# Redesigning a minibinder for a transporter ATP-binding protein

The target was the ATP-binding protein of a branched-chain amino acid transport system from Hyphomicrobiales. Its site combined nonpolar side chains, charged groups and exposed loop backbone.

Target sequence: MAALSLTDLHAYYGKAHVLQGVSITVESGCVVGLFGRNGVGKTTLLQSAMGLGPRVIGGIFLDGEDFSGIPADHRARSGLGYMPQGVRVFRDLTVEENYRVAAYSVPKARDLDEIVGMVPELKDLLSRPAGRLSGGQQQLVSLMRSLATNCRFLMMDEPTEGLMPAMVERIAEVTKRLASAGYGVLLVEQSLLLGEAVCDRIHLMEKGRIVHSGRFDELSSSGAIAETLGLIH

Starting binder, 77 residues: MSKEKLEFIKELLEVLMEVINPYEALDIIQYLIEQGVDTSKENIEKIRKKIKEKYPNGPKNAKPEEVLQFIIEILQE

Modelled complex:
């Protein structure tokens, strides 16, 4: 029962019915990917699970406990982490100070030494202002802030967007370390590079629905990836 | 400078977590800092007082856009 389970989720922004019966399960120690073109509902799914923004109908379960209707801060305190799309750093603060702000947001934060153990690239950056870091390094700071909330399940919204290949590999290595340490990871991406490298299962989304599910190699061989992502001749 | 800004961020986060979730609070604070708001102790105390007045028992479902607009209005008084 160590899982994040999303069951038949429907999500609305006003009149817009963005998610149309989406079901995904993320087990502890597994990396699950959700892929689709921009605008198909990937971010809305993560925001729905986190309790941010859209009106949601359906089941949201963390370790079997129903979190539907529970405020986002309660979900965070219960072990659900969220790394939003984009870079979320306080540029004039050092990396360590960015950690301290995030740690202040929860009753019992993850120790910084533990985070550095999982993300060793941070070790030599702690005293540097976050605004002086490369975009890829700033993404590691954003990841650190999410890990500071002491999550057991981490949802990542396009963590490699706009990053150079070397940094994509670093994010993949960190993601694998998290899974090996028993974390459940749900990542959403447009690009398949991270998914091929780290995902145990993937889901392909189109028009607010999951249209294919399976292992990356299975969906690649069947042509489902090309069909769904619009890589058709 | 950095010390004053860090203290403002921490204190505003404390105030805002009474009425919205930490993710929304951090986004609001980052926006305000990027807009160059005055991070003085006087401003944080003004915000604290007005937020407590408007949300005395802090419903955790306040809309972040409304909270941000309210803070902007406070800072313009």

The binder's first two helices faced the site, lying against target residues including Phe90, Leu93 and Val101. All structures and outcomes below were computed, and none was measured. Each variant was made from the running best, initially the starting binder, and compared with it.

## 1. Tyr23 to Phe

Tyr23, in the binder's second helix, packed against target Met50 and Tyr82. The replacement was predicted to be neutral and was not kept. Phe lay against target Met50, Leu52, Ala72 and Ala76, suggesting that the hydroxyl was dispensable.

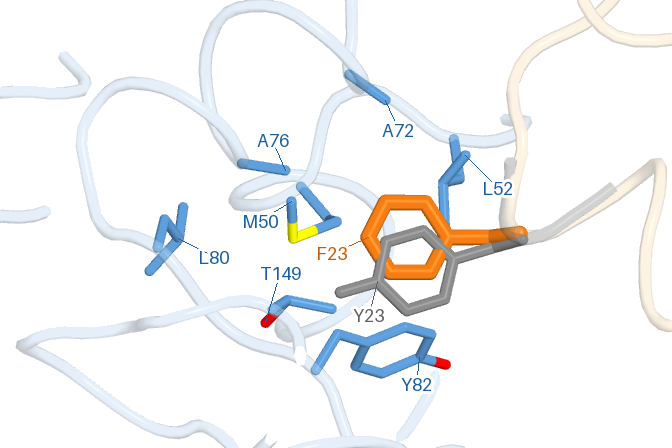
Tyr23 to Phe near target Met50, Leu52 and Tyr82, with the old side chain gray, the new one orange and target residues blue. These views use one predicted model apiece and draw its polar contacts as dashes; the discussion ignores those that don't recur across predictions.

## 2. Ile9 to Phe, Leu13 to Gln and Leu26 to Ala

In the first helix, Ile9 contacted target Phe90, Leu93 and Val101, and Leu13 met target Ser105. Leu26, in the second, also touched that phenylalanine. The variant underperformed severely in silico and was discarded. No reliable complex emerged. Crowding at position 9 or lost nonpolar surface at 13 and 26 could have been responsible.

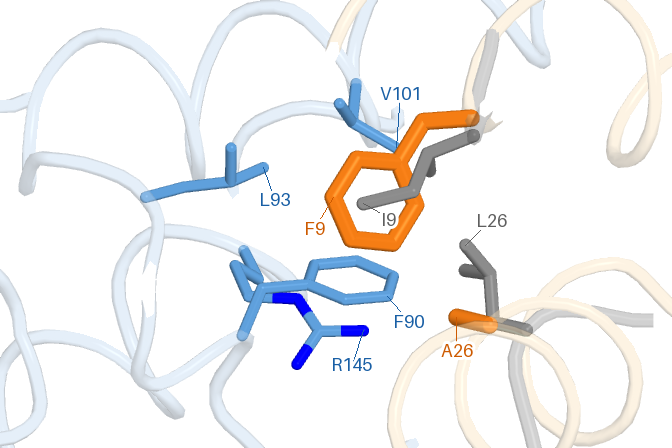
Ile9 to Phe and Leu26 to Ala, with target Phe90, Leu93 and Val101.

## 3. Pro22 to Arg, Glu24 to Val and Gln30 to Glu

Along the second helix, Pro22 rested on target Asp73, Glu24 grazed target Leu52, and Gln30 lay against target Phe90. Computed binding went up, making this the running best. Arg22 formed hydrogen bonds through its backbone to target Asp73 and with the backbone of target Ala102. Glu30 kept its packing and added a salt bridge to target Arg145, while Val24 made no lasting contact. The new polar interactions plausibly helped, though this variant could not separate them.

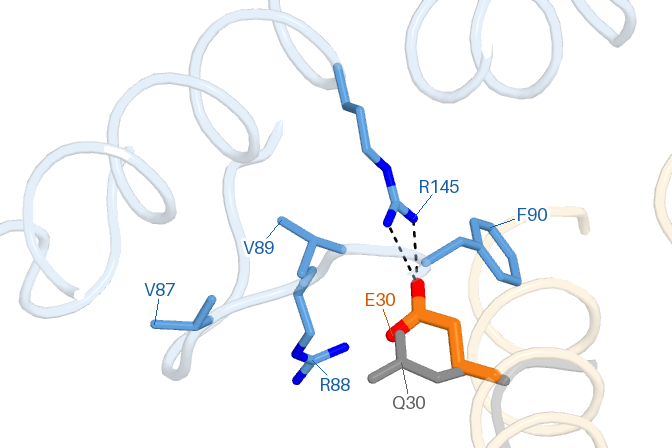
Gln30 to Glu, with target Arg88, Phe90 and Arg145.

## 4. Leu6 to Ala

Leu6, in the first helix, packed against target Leu93 and Glu97. The replacement was predicted to be harmful and was dropped. Ala reached the same neighbors, but a methyl group probably buried less surface.

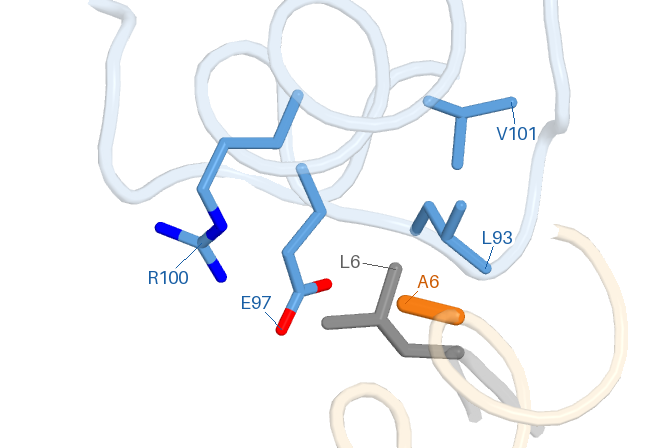
Leu6 to Ala, with target Leu93 and Glu97.

## 5. Leu6 to Lys, Lys10 to Pro and Leu13 to Val

Leu6 lay against target Leu93 and Glu97, Lys10 touched target Tyr104 near target Arg100, and Leu13 brushed target Val101 and Tyr104. The variant came out far behind in the prediction and was rejected. Its placement on the target was uncertain. Proline may have disrupted the first helix, although the other replacements also removed nonpolar bulk.

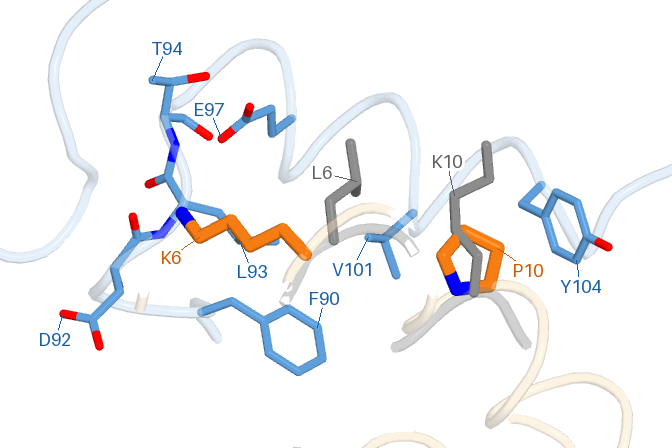
Leu6 to Lys and Lys10 to Pro, laid onto the earlier design's pose near target Leu93, Glu97 and Tyr104.

## 6. Lys5 to Ala, Ile9 to Val and Lys10 to Gln

In the first helix, Lys5 formed a salt bridge with target Asp92, Ile9 contacted target Phe90, Leu93 and Val101, and Lys10 met target Tyr104. Computed binding went down, so the running best stood. The salt bridge disappeared and Val9 no longer reached target Leu93. These losses may have outweighed any relief from Gln10 removing a positive charge near target Arg100.

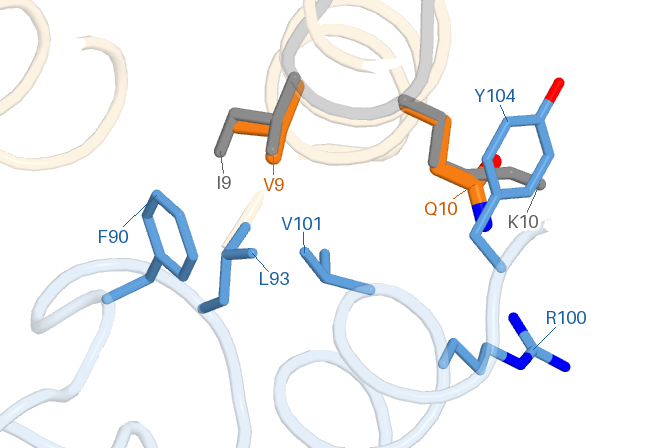
Ile9 to Val and Lys10 to Gln, with target Leu93, Arg100 and Tyr104.

## 7. Asn21 to Phe

Asn21, in the loop before the second helix, only grazed target Leu52 and Asp73. The replacement was predicted to be deleterious and was set aside. Phe spread across target Met50, Leu52, Ala72, Asp73 and Ala76. However, binder Arg22 lost its hydrogen bond to target Asp73, and binder Tyr23 lost some packing. The ring apparently gained contacts at its neighbors' expense.

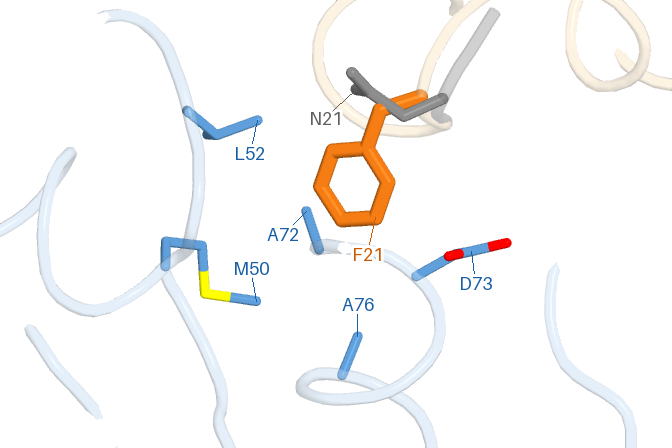
Asn21 to Phe, with target Met50, Leu52 and Asp73.

## 8. Lys10 to Leu

Lys10 packed against target Tyr104, with its positive charge close to target Arg100. The variant outperformed the running best in silico and took its place. Leu contacted target Val101 and Tyr104, and binder Leu13 settled against that tyrosine, although binder Glu14 lost a hydrogen bond to it. Exchanging charge repulsion for nonpolar packing probably explained the gain.

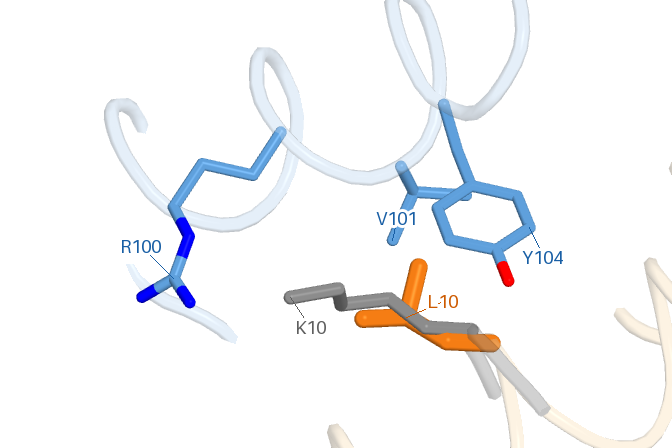
Lys10 to Leu, with target Arg100, Val101 and Tyr104.

## 9. Arg22 to Pro

Arg22 hydrogen-bonded to target Asp73 and to the backbone of target Ala102 and Tyr104. Restoring proline came out behind in the prediction, so Arg stayed. Pro merely packed against target Asp73. It has neither a backbone NH nor side-chain donors, so the lost hydrogen bonds were the likely cause.

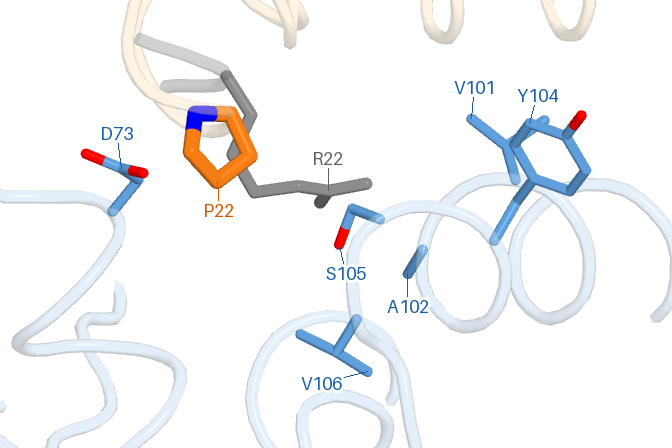
Arg22 to Pro, with target Asp73, Ala102 and Tyr104.

## 10. Leu32 to Val

Leu32, in the second helix, had no persistent target contact. Computed binding hardly moved, and Leu was retained. Val also stayed clear of the target, which probably explained the tolerance.

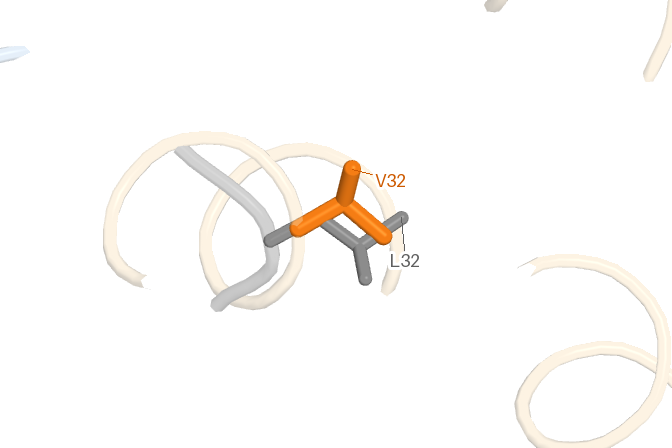
Leu32 to Val, with no target residue close enough to draw.

## 11. Glu66 to Asp

Glu66 sat in the fourth helix, without steady contact with the target. The replacement was predicted to be harmless but was not adopted. Asp preserved the charge and likewise remained outside the interface.

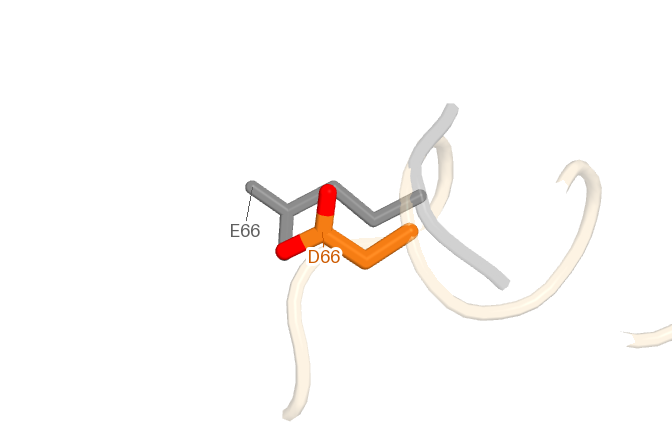
Glu66 to Asp, with no target residue near enough to show.

## 12. Tyr23 to Gln

Tyr23 now lay against target Met50, Leu52, Ala72, Ala76 and Tyr82. The variant came out level in the prediction, leaving the running best unchanged. Gln touched only target Leu52, while binder Arg22 gained a hydrogen bond to the backbone of target Val101. The ring's broad packing appeared to be replaceable.

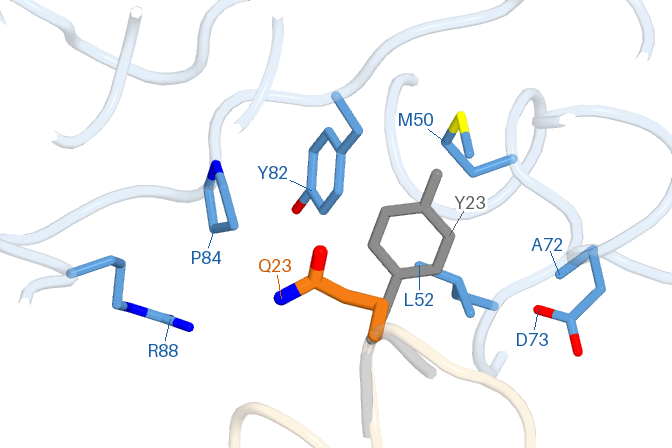
Tyr23 to Gln, with target Met50, Leu52 and Tyr82.

## 13. Glu30 to Asp

Glu30 packed against target Phe90 and paired with target Arg145. Computed binding fell sharply, and Glu was kept. Asp retained both interactions, so the contacts did not explain the loss. Its shorter reach or lower helix propensity may have mattered.

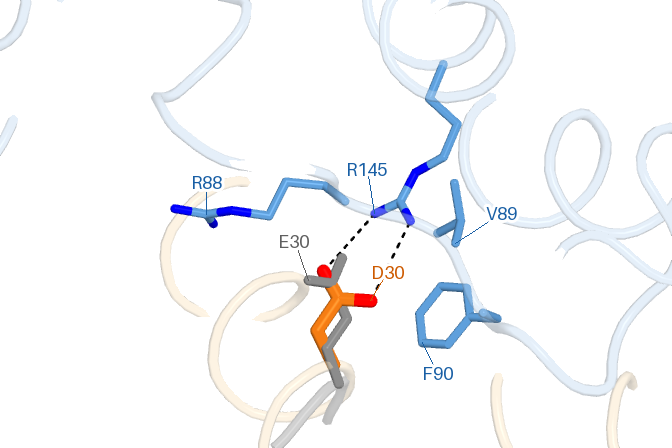
Glu30 to Asp, with target Phe90 and Arg145.

## 14. Lys5 to Arg, Tyr23 to Leu and Leu26 to Met

Lys5 paired with target Asp92, Tyr23 covered the patch around target Leu52 and Tyr82, and Leu26 touched target Phe90. The combination was predicted to be strongly deleterious and was abandoned. Arg5 kept the salt bridge, and Leu23 contacted only target Tyr82. Met26 met target Ala102 instead of Phe90, which binder Ile33 also stopped touching. Poorer coverage of that ring was a plausible cause, but no replacement was tested alone.

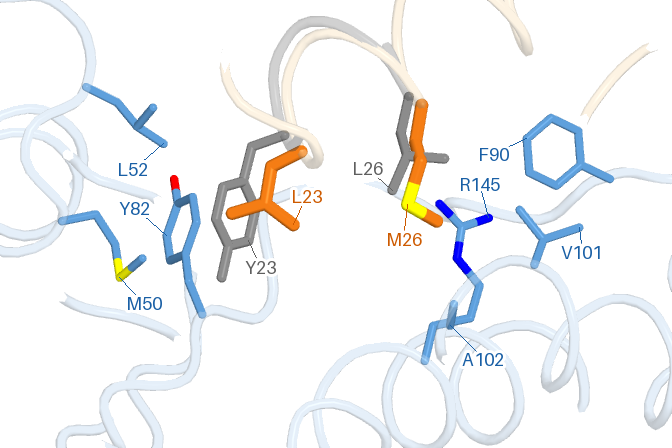
Tyr23 to Leu and Leu26 to Met, with target Tyr82, Phe90 and Ala102.

## 15. Ile20 to Leu, Asn21 to Pro and Tyr23 to Gln

In the loop, Ile20 lacked a steady contact and Asn21 touched target Ala72. Tyr23 covered the adjoining patch. The variant came out ahead in the prediction and became the running best. Leu20 brushed target Asp73, Pro21 packed against target Leu52 and Ala72, and Gln23 met target Leu52 and Tyr82. Binder Arg22 again reached the backbone of target Val101. Since Gln23 alone had been neutral, the loop replacements probably contributed, perhaps with proline stiffening the approach to the helix.

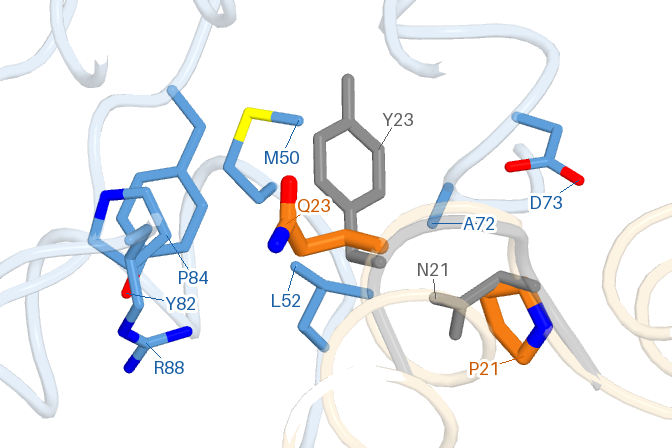
Asn21 to Pro and Tyr23 to Gln, with target Leu52, Ala72 and Tyr82.

## 16. Leu13 to Ile

Leu13, in the first helix, rested on target Tyr104. The replacement was predicted to be neutral and was not carried forward. Ile preserved that contact, suggesting that either isomer could serve.

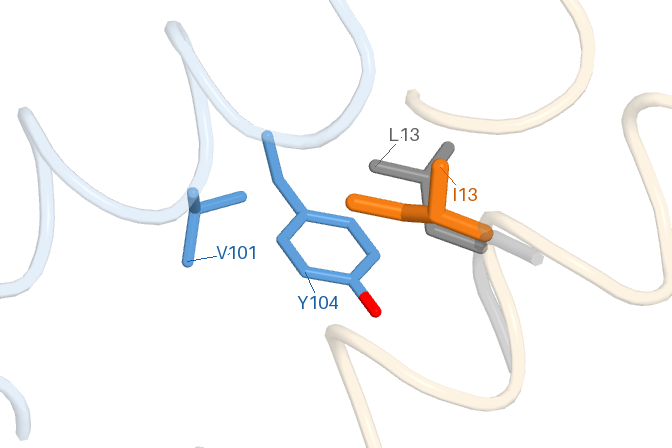
Leu13 to Ile, with target Val101 and Tyr104.

## What the target wants from a binder

Variant 15 was the best overall, far ahead of the starting binder in the prediction and with a confidently modelled interface. It carried the replacements Leu10, Leu20, Pro21, Arg22, Gln23, Val24 and Glu30.

Final binder: MSKEKLEFILELLEVLMEVLPRQVALDIIEYLIEQGVDTSKENIEKIRKKIKEKYPNGPKNAKPEEVLQFIIEILQE

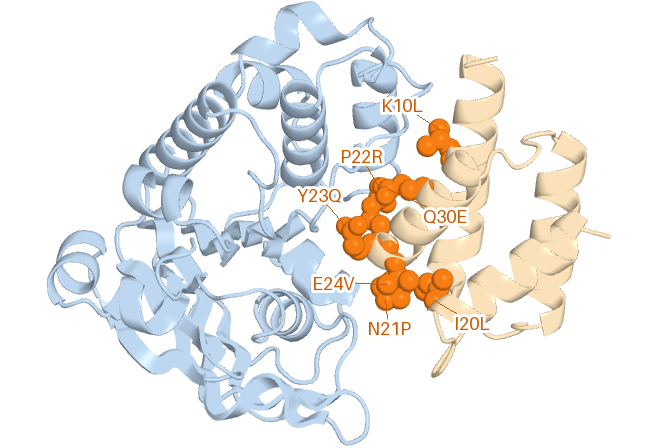
The final complex, with the target pale blue, the binder pale orange and side chains that differ from the start as orange spheres.

The predictions favored sizeable aliphatic side chains at binder positions 6, 9, 10 and 13, covering target Leu93, Val101 and Tyr104. Binder Ile9, Ile29 and Ile33 packed around target Phe90, and variants that altered Leu26 fared badly, though always alongside other replacements.

Around this nonpolar center, the predictions favored Arg22 for hydrogen bonds to the target's backbone and Asp73, and Glu30 facing target Arg88 and Arg145. Further salt bridges joined binder Lys5 to target Asp92 and binder Asp27 to target Arg88. Proline suited position 21 in its accompanying sequence, while position 23 accepted Tyr, Phe or Gln.

The features to avoid, according to the predictions, were a positive charge at binder position 10 beside target Arg100, a small side chain at 6, a bulky ring at 21, proline at 22 and the shorter acid at 30.